Designing a nanobody against a NUDIX hydrolase

The starting design is a nanobody that sits mainly against two loops of its target, a NUDIX hydrolase. All structures and binding effects described here come from computation, and none has been measured in a laboratory.

Target sequence: MAFSFATNVRLKRAGATVTEVQRRLSVAHMSYKGPALAVDCVVFDGAGRLLLVRRKHAPFAGQYALPGGFVEKGETVEAAALRELKEETGVEGEIVRLVGVYSDPARDPRGHVVSVAFLVRTEETEALAGDDADAAEFVRDWRDLELAFDHNVILRHALAPN

Starting nanobody sequence: QVQLQESGGGLVQAGGSLRLSCAASGTILSSSLSGWYRQAPGKEREFVATIYRDGKLEYADSVKGRFTISRDNAKNTVYLQMNSLKPEDTAVYYCAVYPVDDPEEMYWGQGTQVTVSS

Backbone model:
């Protein structure tokens, strides 16, 4: 584990027609794997600015997105939301409420990803981008931005009356 | 296991062309989000181009109009055609993929060097 020269160790596959075997193994492999679970945070500061990150990687590279990420095994969606918020932006916050569950199978070009979105408040007014983002900032003119994924829908729902 | 093998790098004069290839195993590229990234000396790795499962394309502004990404599904290979190369394009180019059954993890190749001389 610690002796790997690459971020991910990849085993070579020898023999066989790779494309057909890989498709069959992917479909029939082991226990069925369900959709991935993610979280997203709608975070406003006390001046009405929205916390956003700029994505480094495709899909939507260079585009603004809500802070978020994948839920890890052993944690609640609430814990994941605050953990990802801190990791991506350096911001600590408090969950105000659930915004909703976003489960369209096509919402994420990487695959079937369900997101649980939260409204989060913070007393902080500055952000610091984490390693996986090009920028993290509180944005004033967020109403005019086209966000990655379905994040404009999430944002609209966060602003709606309960 | 996902494995990505890049090839096609080399030394080329400014204004020239190169075609990079990335042969994949352990995932099916027509069912995956795949693409190219690059890292110049002293810089962070940056996005270059991606091809979506449905064939939609996405490019970094710095390469639009000069680079073309494509995929050959029969060969399970993604390509990057690089035209009108500039010294600023000098970098190690990496193939990357999000397999459809593992969207949480981006997999990378070992990289291929592209050097553009002035």
């Amino acid at each position: 584990m610690a002796f790997s020269f690459a971020t991910n160790v990849r085993l070579k596959r020898a023999g066989a027609t790779v494309t057909e075997v890989q498709r069959r193994l992917s479909v029939a492999h082991m226990s069925y794997k369900g959709p991935a679970l993610a979280v997203d945070c709608v975070v406003f500061d006390g001046a009405g600015r929205l916390l956003l990150v700029r994505r480094k990687h495709a899909p939507f590279a260079g585009q603004y997105a809500l802070p978020g990420g994948f839920v890890e095994k052993g944690e609640t969606v609430e814990a994941a939301a605050l953990r990802e918020l801190k990791e991506e932006t350096g911001v600590e916050g408090e969950i105000v409420r659930l915004v909703g569950v976003y489960s369209d199978p096509a919402r994420d070009p990487r695959g079937h990803v369900v997101s649980v979105a939260f409204l989060v408040r913070t007393e902080e007014t500055e952000a610091l981008a984490g390693d996986d983002a090009d920028a993290a900032e509180f944005v004033r003119d967020w109403r005019d931005l086209e966000l990655a994924f379905d994040h404009n829908v999430i944002l609209r729902h966060a602003l709606a009356p309960n | 296991q996902v494995q990505l093998q890049e090839s096609g790098g080399g030394l080329v004069q400014a204004g020239g062309s190169l075609r990079l290839s990335c042969a994949a195993s352990g995932t099916i590229l027509s069912s995956s989000l795949s693409g190219w990234y690059r890292q110049a000396p002293g810089k962070e790795r940056e996005f270059v181009a991606t091809i979506y499962r449905d064939g939609k394309l996405e490019y970094a502004d710095s390469v639009k109009g000069r680079f073309t990404i494509s995929r050959d599904n029969a060969k399970n290979t993604v390509y990057l055609q690089m035209n009108s190369l500039k010294p600023e394009d000098t970098a190690v180019y990496y193939c990357a993929v999000y397999p459809v059954d593992d969207p949480e993890e981006m997999y990378w190749g070992q990289g291929t060097q592209v050097t553009v001389s002035s």

Residues are numbered sequentially along each chain, without an antibody numbering scheme.

The target loop from K56 to A61 meets the binder's framework, CDR1 and CDR2. Binder Y37 lies against target H57 and hydrogen-bonds to the backbone of A58, while binder E44 forms a salt bridge with K56. Binder F47 covers A58 and A61, T50 rests on A58, and L33 rests on P59. Binder E58 leans on target F60 and hydrogen-bonds to the backbone of F60 and A61.

The other target loop runs from D108 to H112. Binder Y52 lies against its P109, and binder R53 hydrogen-bonds to that proline's backbone. From CDR3, Y98 meets target R110, P103 meets R110 and V113, E104 meets the strand residues A36 and F70, and M106 reaches back to H57.

Each variant is compared with the baseline, the best design so far, which is initially this one.

1. T50Y is predicted to impair binding severely. Binder T50, in CDR2, fits against target A58, whereas the tyrosine variant cannot be placed on the target with confidence. The likely reason is space: a site that suits a small threonine may have no room for an aromatic ring.

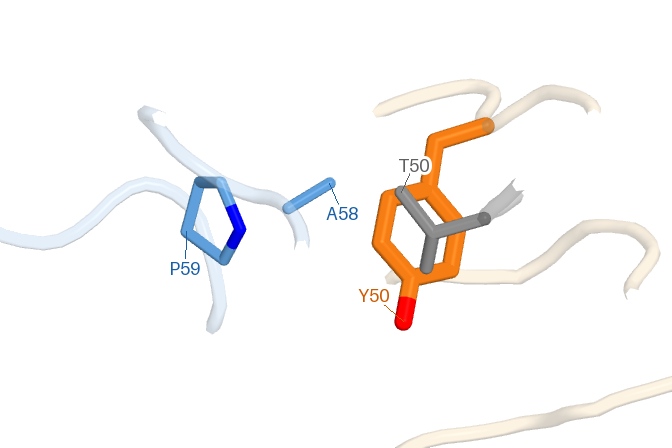
T50Y is shown near target A58 and P59, with the old side chain gray, the new one orange and target residues blue. Each close-up shows one of several predicted models, with close polar atoms joined by dashes; the description keeps to bonds found in a majority of the models.

2. The predicted binding call for G26D/I28V/Y52E is a loss. The two CDR1 positions make no lasting contact before or after, and E52 still meets target P109, but the binder shifts. Its R53 gains a hydrogen bond to the target's D108 backbone and contact with G111, and its Y98 bonds to the A58 backbone. Meanwhile binder T50 leaves A58, and binder E58 loses its bonds to F60 and A61. This variant alone cannot tell us which replacement is responsible.

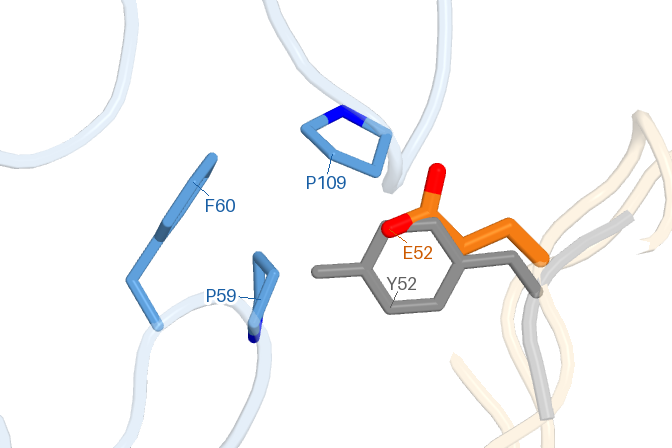
Y52E is shown with target P59, F60 and P109.

3. Following L33Y/D102S/E105R, the binder is expected to hold the target far less tightly, and no reliable pose emerges. Of the three original residues, only L33 in CDR1 has a regular contact, with target P59. That makes the bulkier tyrosine a suspect, though the two CDR3 replacements could contribute.

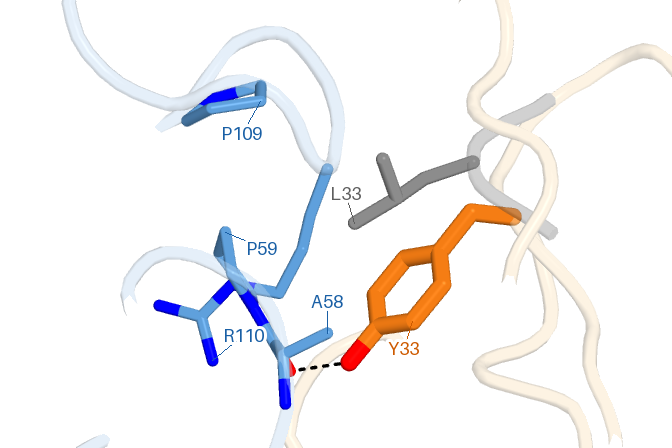
L33Y is shown with target A58, P59, P109 and R110.

4. Here L33W sharply lowers predicted binding. Leucine gives a compact nonpolar contact with target P59, and with tryptophan the binder has no dependable placement. Since this replacement comes alone, it shows that position 33 is sensitive. Tryptophan is also hydrophobic, so size or shape is the likelier problem.

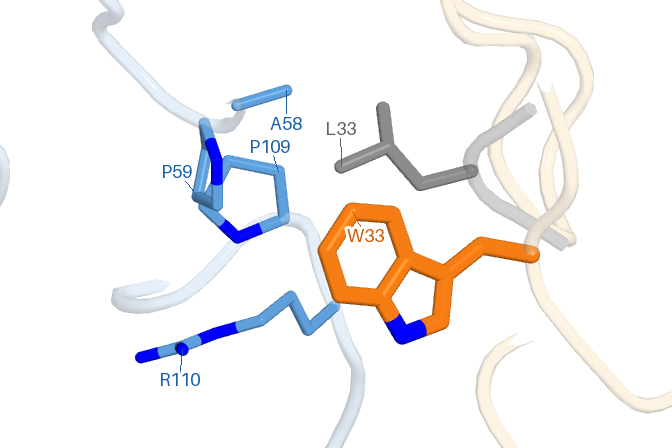
L33W is shown with target A58, P59, P109 and R110.

5. Basically, R53I pushes modelled binding far downward. Binder R53, in CDR2, hydrogen-bonds to the backbone of target P109, and the isoleucine variant finds no convincing pose. A short, branched hydrocarbon has neither arginine's reach nor its hydrogen-bond donors, which suggests that this polar link helps to seat the binder.

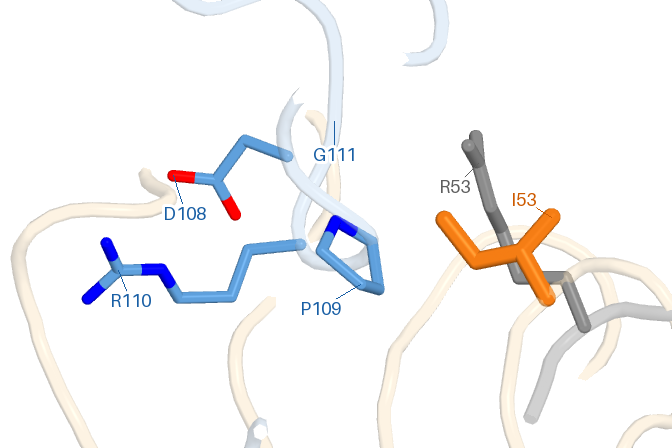
R53I is shown beside target D108, P109, R110 and G111.

6. E105R is predicted to improve binding, and this variant becomes the baseline. Neither glutamate nor arginine at this CDR3 position keeps a contact with the target, and binder E58 even loses its bond to the A61 backbone. The contacts therefore do not explain the gain. Reversing the charge might ease repulsion among the acidic residues of CDR3, but that is conjecture.

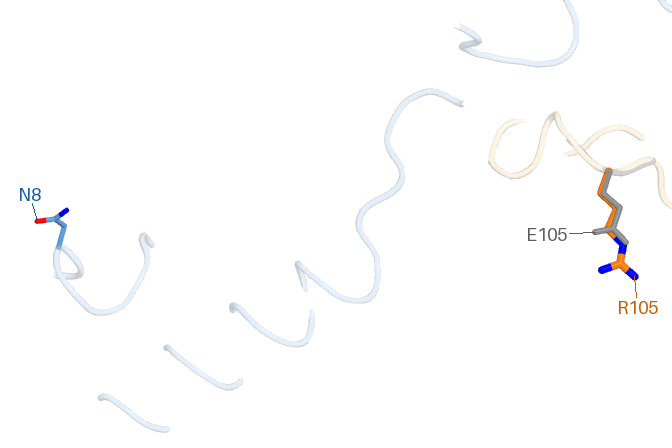
E105R is shown with target N8.

7. For Y52E on its own, the computed binding call is a loss. Both side chains touch target P109, and binder E58 regains its bond to the A61 backbone. An aromatic face suits a proline ring better than a carboxylate does, so the contact probably persists in a poorer form. This replacement may also account for some of the loss in variant 2.

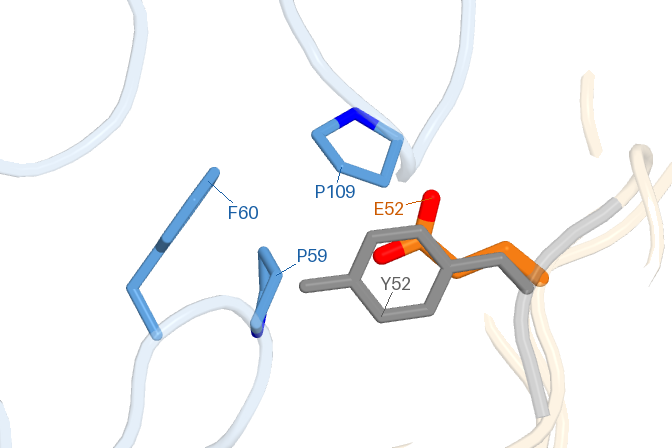
Y52E is shown with target P59, F60 and P109.

8. Following L33E, the binder is predicted to bind much less tightly. In the current baseline, binder L33 touches target A58, P59 and R110, bridging both loops, and with glutamate no trustworthy pose remains. The nearby arginine might seem to invite an acid, but the site appears to need a nonpolar filling, and burying a charge is costly.

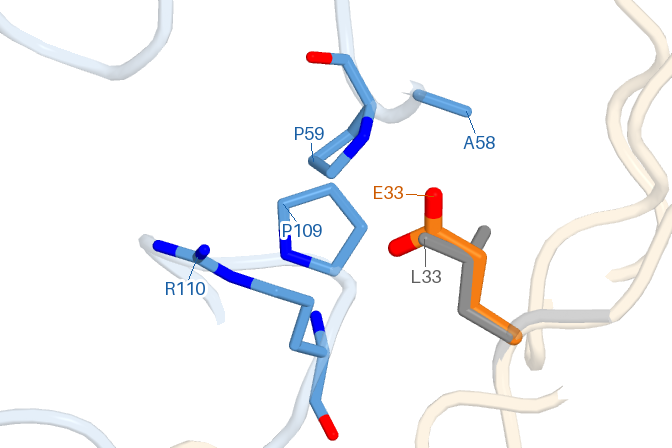
L33E is shown with target A58, P59, P109 and R110, with the variant laid onto the earlier design's pose.

9. Here L33Y/P99H/D101E greatly lowers expected binding, leaving the binder's position uncertain. The variant gives up the leucine that bridges the target loops, along with two CDR3 residues that make only faint contacts, P99 with target R110 and D101 with target K33. Blame cannot be assigned, but every variant so far that alters L33 has fared badly.

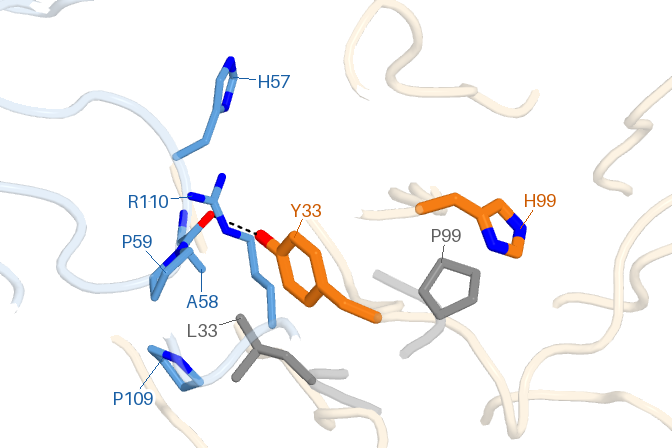
L33Y and P99H are shown with target H57, A58, P59, P109 and R110.

10. Basically, Y52S/R53S/D101P drives predicted binding steeply downward, and no well-defined complex results. The serines remove both the ring that lies against target P109 and the arginine that bonds to its backbone. Proline may also constrain CDR3, where D101 only grazes target K33. The loss fits the earlier single replacements at 52 and 53, although the three effects are not separated here.

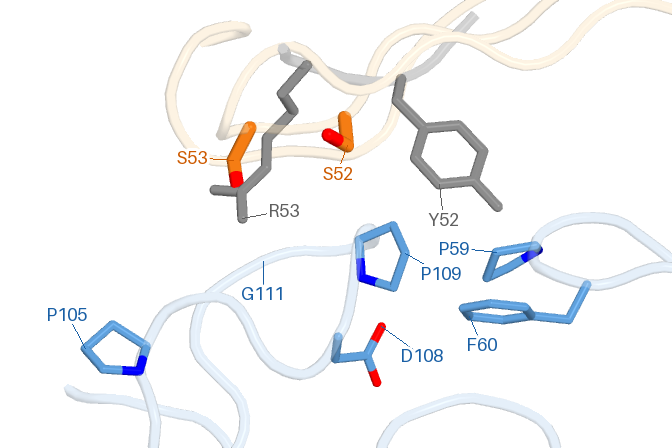
Y52S and R53S are shown with target P59, F60, D108, P109 and G111.

11. E58Q/V100A/M106Q is expected to improve binding, and all three replacements join E105R in the baseline. Binder E58 bonds to the target's F60 backbone, whereas Q58 bonds to that of A61, and binder Y52 now supplies a bond to F60. Like the valine before it, A100 skims target R110 and G111, and it also brushes H112. Q106 touches target H57 more lightly than methionine does. Glutamine can both donate and accept hydrogen bonds, which may suit the exposed backbone near position 58, but the gain belongs to the set as a whole.

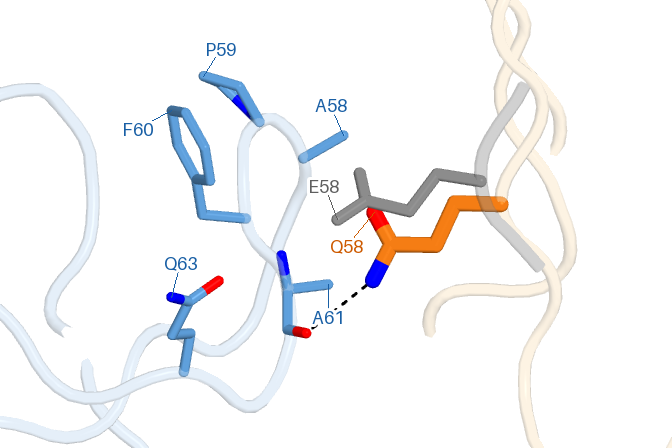
E58Q is shown with target A58, P59, F60, A61 and Q63.

12. The predicted call for S31T is essentially no change, so the baseline keeps its serine. Neither residue at this CDR1 position makes a persistent contact with the target, and the added methyl group presumably has little to gain or disturb.

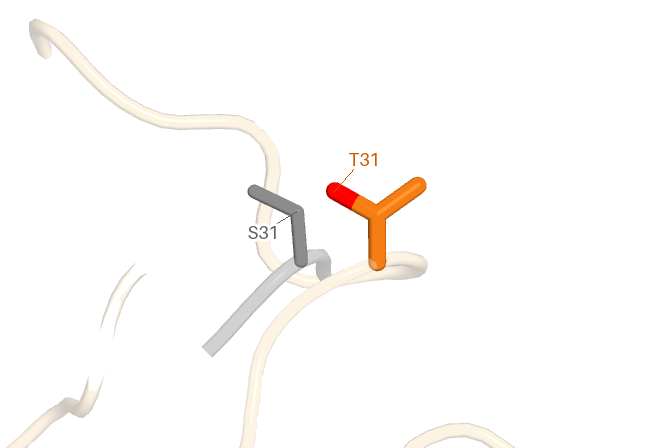
S31T is shown with no target residue close enough to be drawn.

13. Following D101W, the binder is expected to bind about as tightly as the baseline, and the replacement is not kept. Binder D101 only grazes target K33, and tryptophan finds no regular partner. Losing the charge and adding bulk to so little effect suggests that this CDR3 position lies at the edge of the interface.

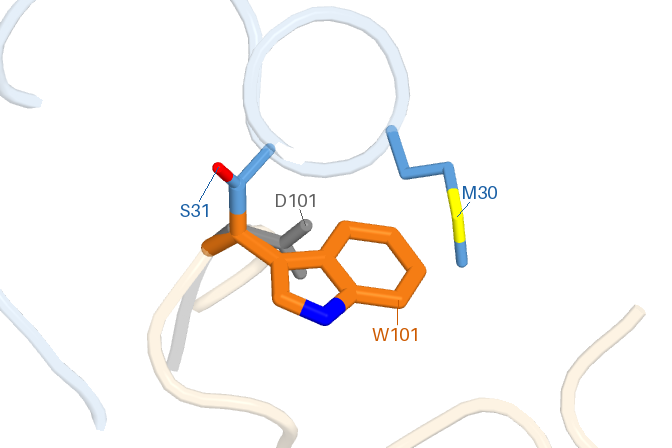
D101W is shown with target M30 and S31.

14. Here R53W lowers modelled binding drastically. The hydrogen bond from binder R53 to the P109 backbone disappears, and tryptophan instead lies against target R24, outside the original site. The new contact is best read as a sign of a displaced binder. Together with isoleucine and serine, this result suggests that position 53 needs a long, flexible hydrogen-bond donor.

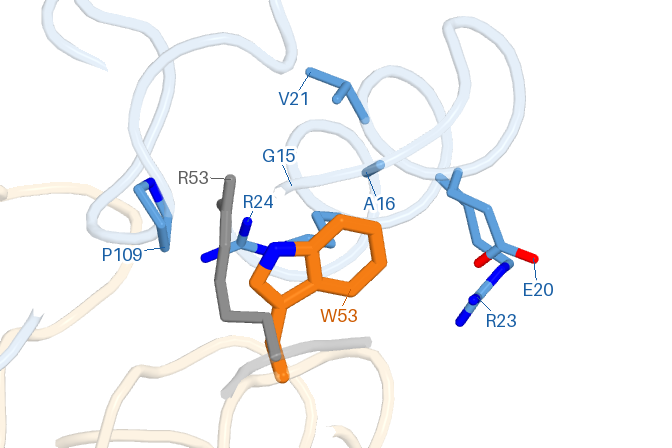
R53W is shown with target E20, V21, R23, R24 and P109, with the old binder laid onto the new pose.

15. Basically, D102V leaves predicted binding about where it is, and the baseline stands. Binder D102 has no lasting contact, while valine just brushes target K33. Binder P103 takes over the contact with target A36 from E104, and binder W108 comes against target H57. These rearrangements seem to bring no net benefit.

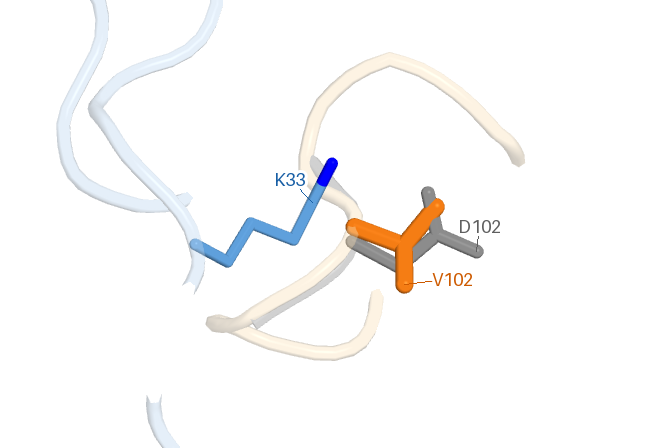
D102V is shown with target K33.

16. D102L is predicted to make little difference to binding, and it is not carried forward. Unlike the aspartate, leucine lightly touches target K33. Again binder P103 replaces E104 at target A36, and binder W108 meets H57. Two hydrophobic side chains thus give the same result, suggesting that there is little nonpolar surface here to exploit.

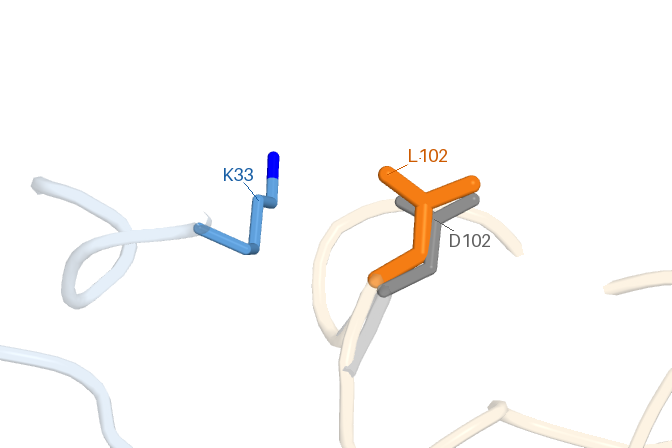
D102L is shown with target K33.

17. The computed binding call for Q106A is a loss, so glutamine stays. Binder Q106 touches target H57 only lightly, and alanine no longer makes that contact. Both methionine and glutamine can reach the histidine, so length may matter here, although an effect on the shape of CDR3 is also possible.

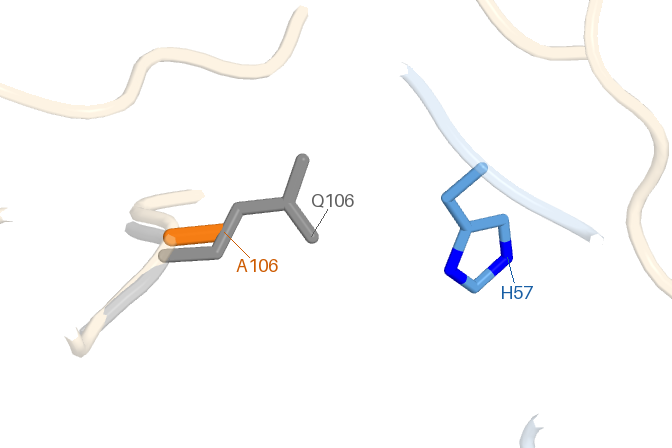
Q106A is shown with target H57.

The best design overall is variant 11, which differs from the start by E58Q/V100A/E105R/M106Q. It is predicted to bind better than the starting nanobody, and its modelled interface is moderately confident.

Final nanobody sequence: QVQLQESGGGLVQAGGSLRLSCAASGTILSSSLSGWYRQAPGKEREFVATIYRDGKLQYADSVKGRFTISRDNAKNTVYLQMNSLKPEDTAVYYCAVYPADDPERQYWGQGTQVTVSS

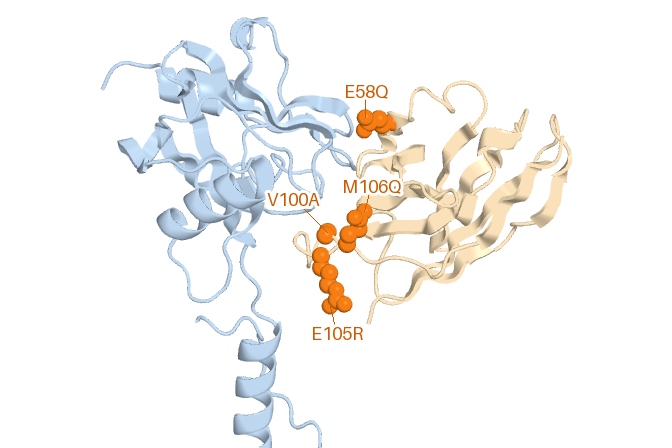
The final complex is shown with the target pale blue, the binder pale orange and the side chains that differ from the start as orange spheres.

The predictions favor a binder that holds both target loops through closely fitted side chains. They prefer a compact hydrophobic leucine at binder position 33 against target A58 and P59, and a small threonine at 50 against A58. At 52 they favor tyrosine, which lies against P59 and P109 and bonds to the F60 backbone, and at 53 arginine, which bonds to the P109 backbone. Binder Y37, E44 and F47 on the first loop, Y98 and P103 around the second, and E104 against A36 and F70 also carry the interface, though no replacement tests them.

Beyond this core, the predictions favor arginine at binder position 105, for reasons the contacts leave open, and Q58, A100 and Q106 as a group. Positions 31, 101 and 102 tolerate the single replacements tried but gain nothing from them. The predictions count against aromatic bulk at 33, 50 and 53, an acid at 33 or 52, loss of the long polar side chain at 53, and shortening 106 to alanine.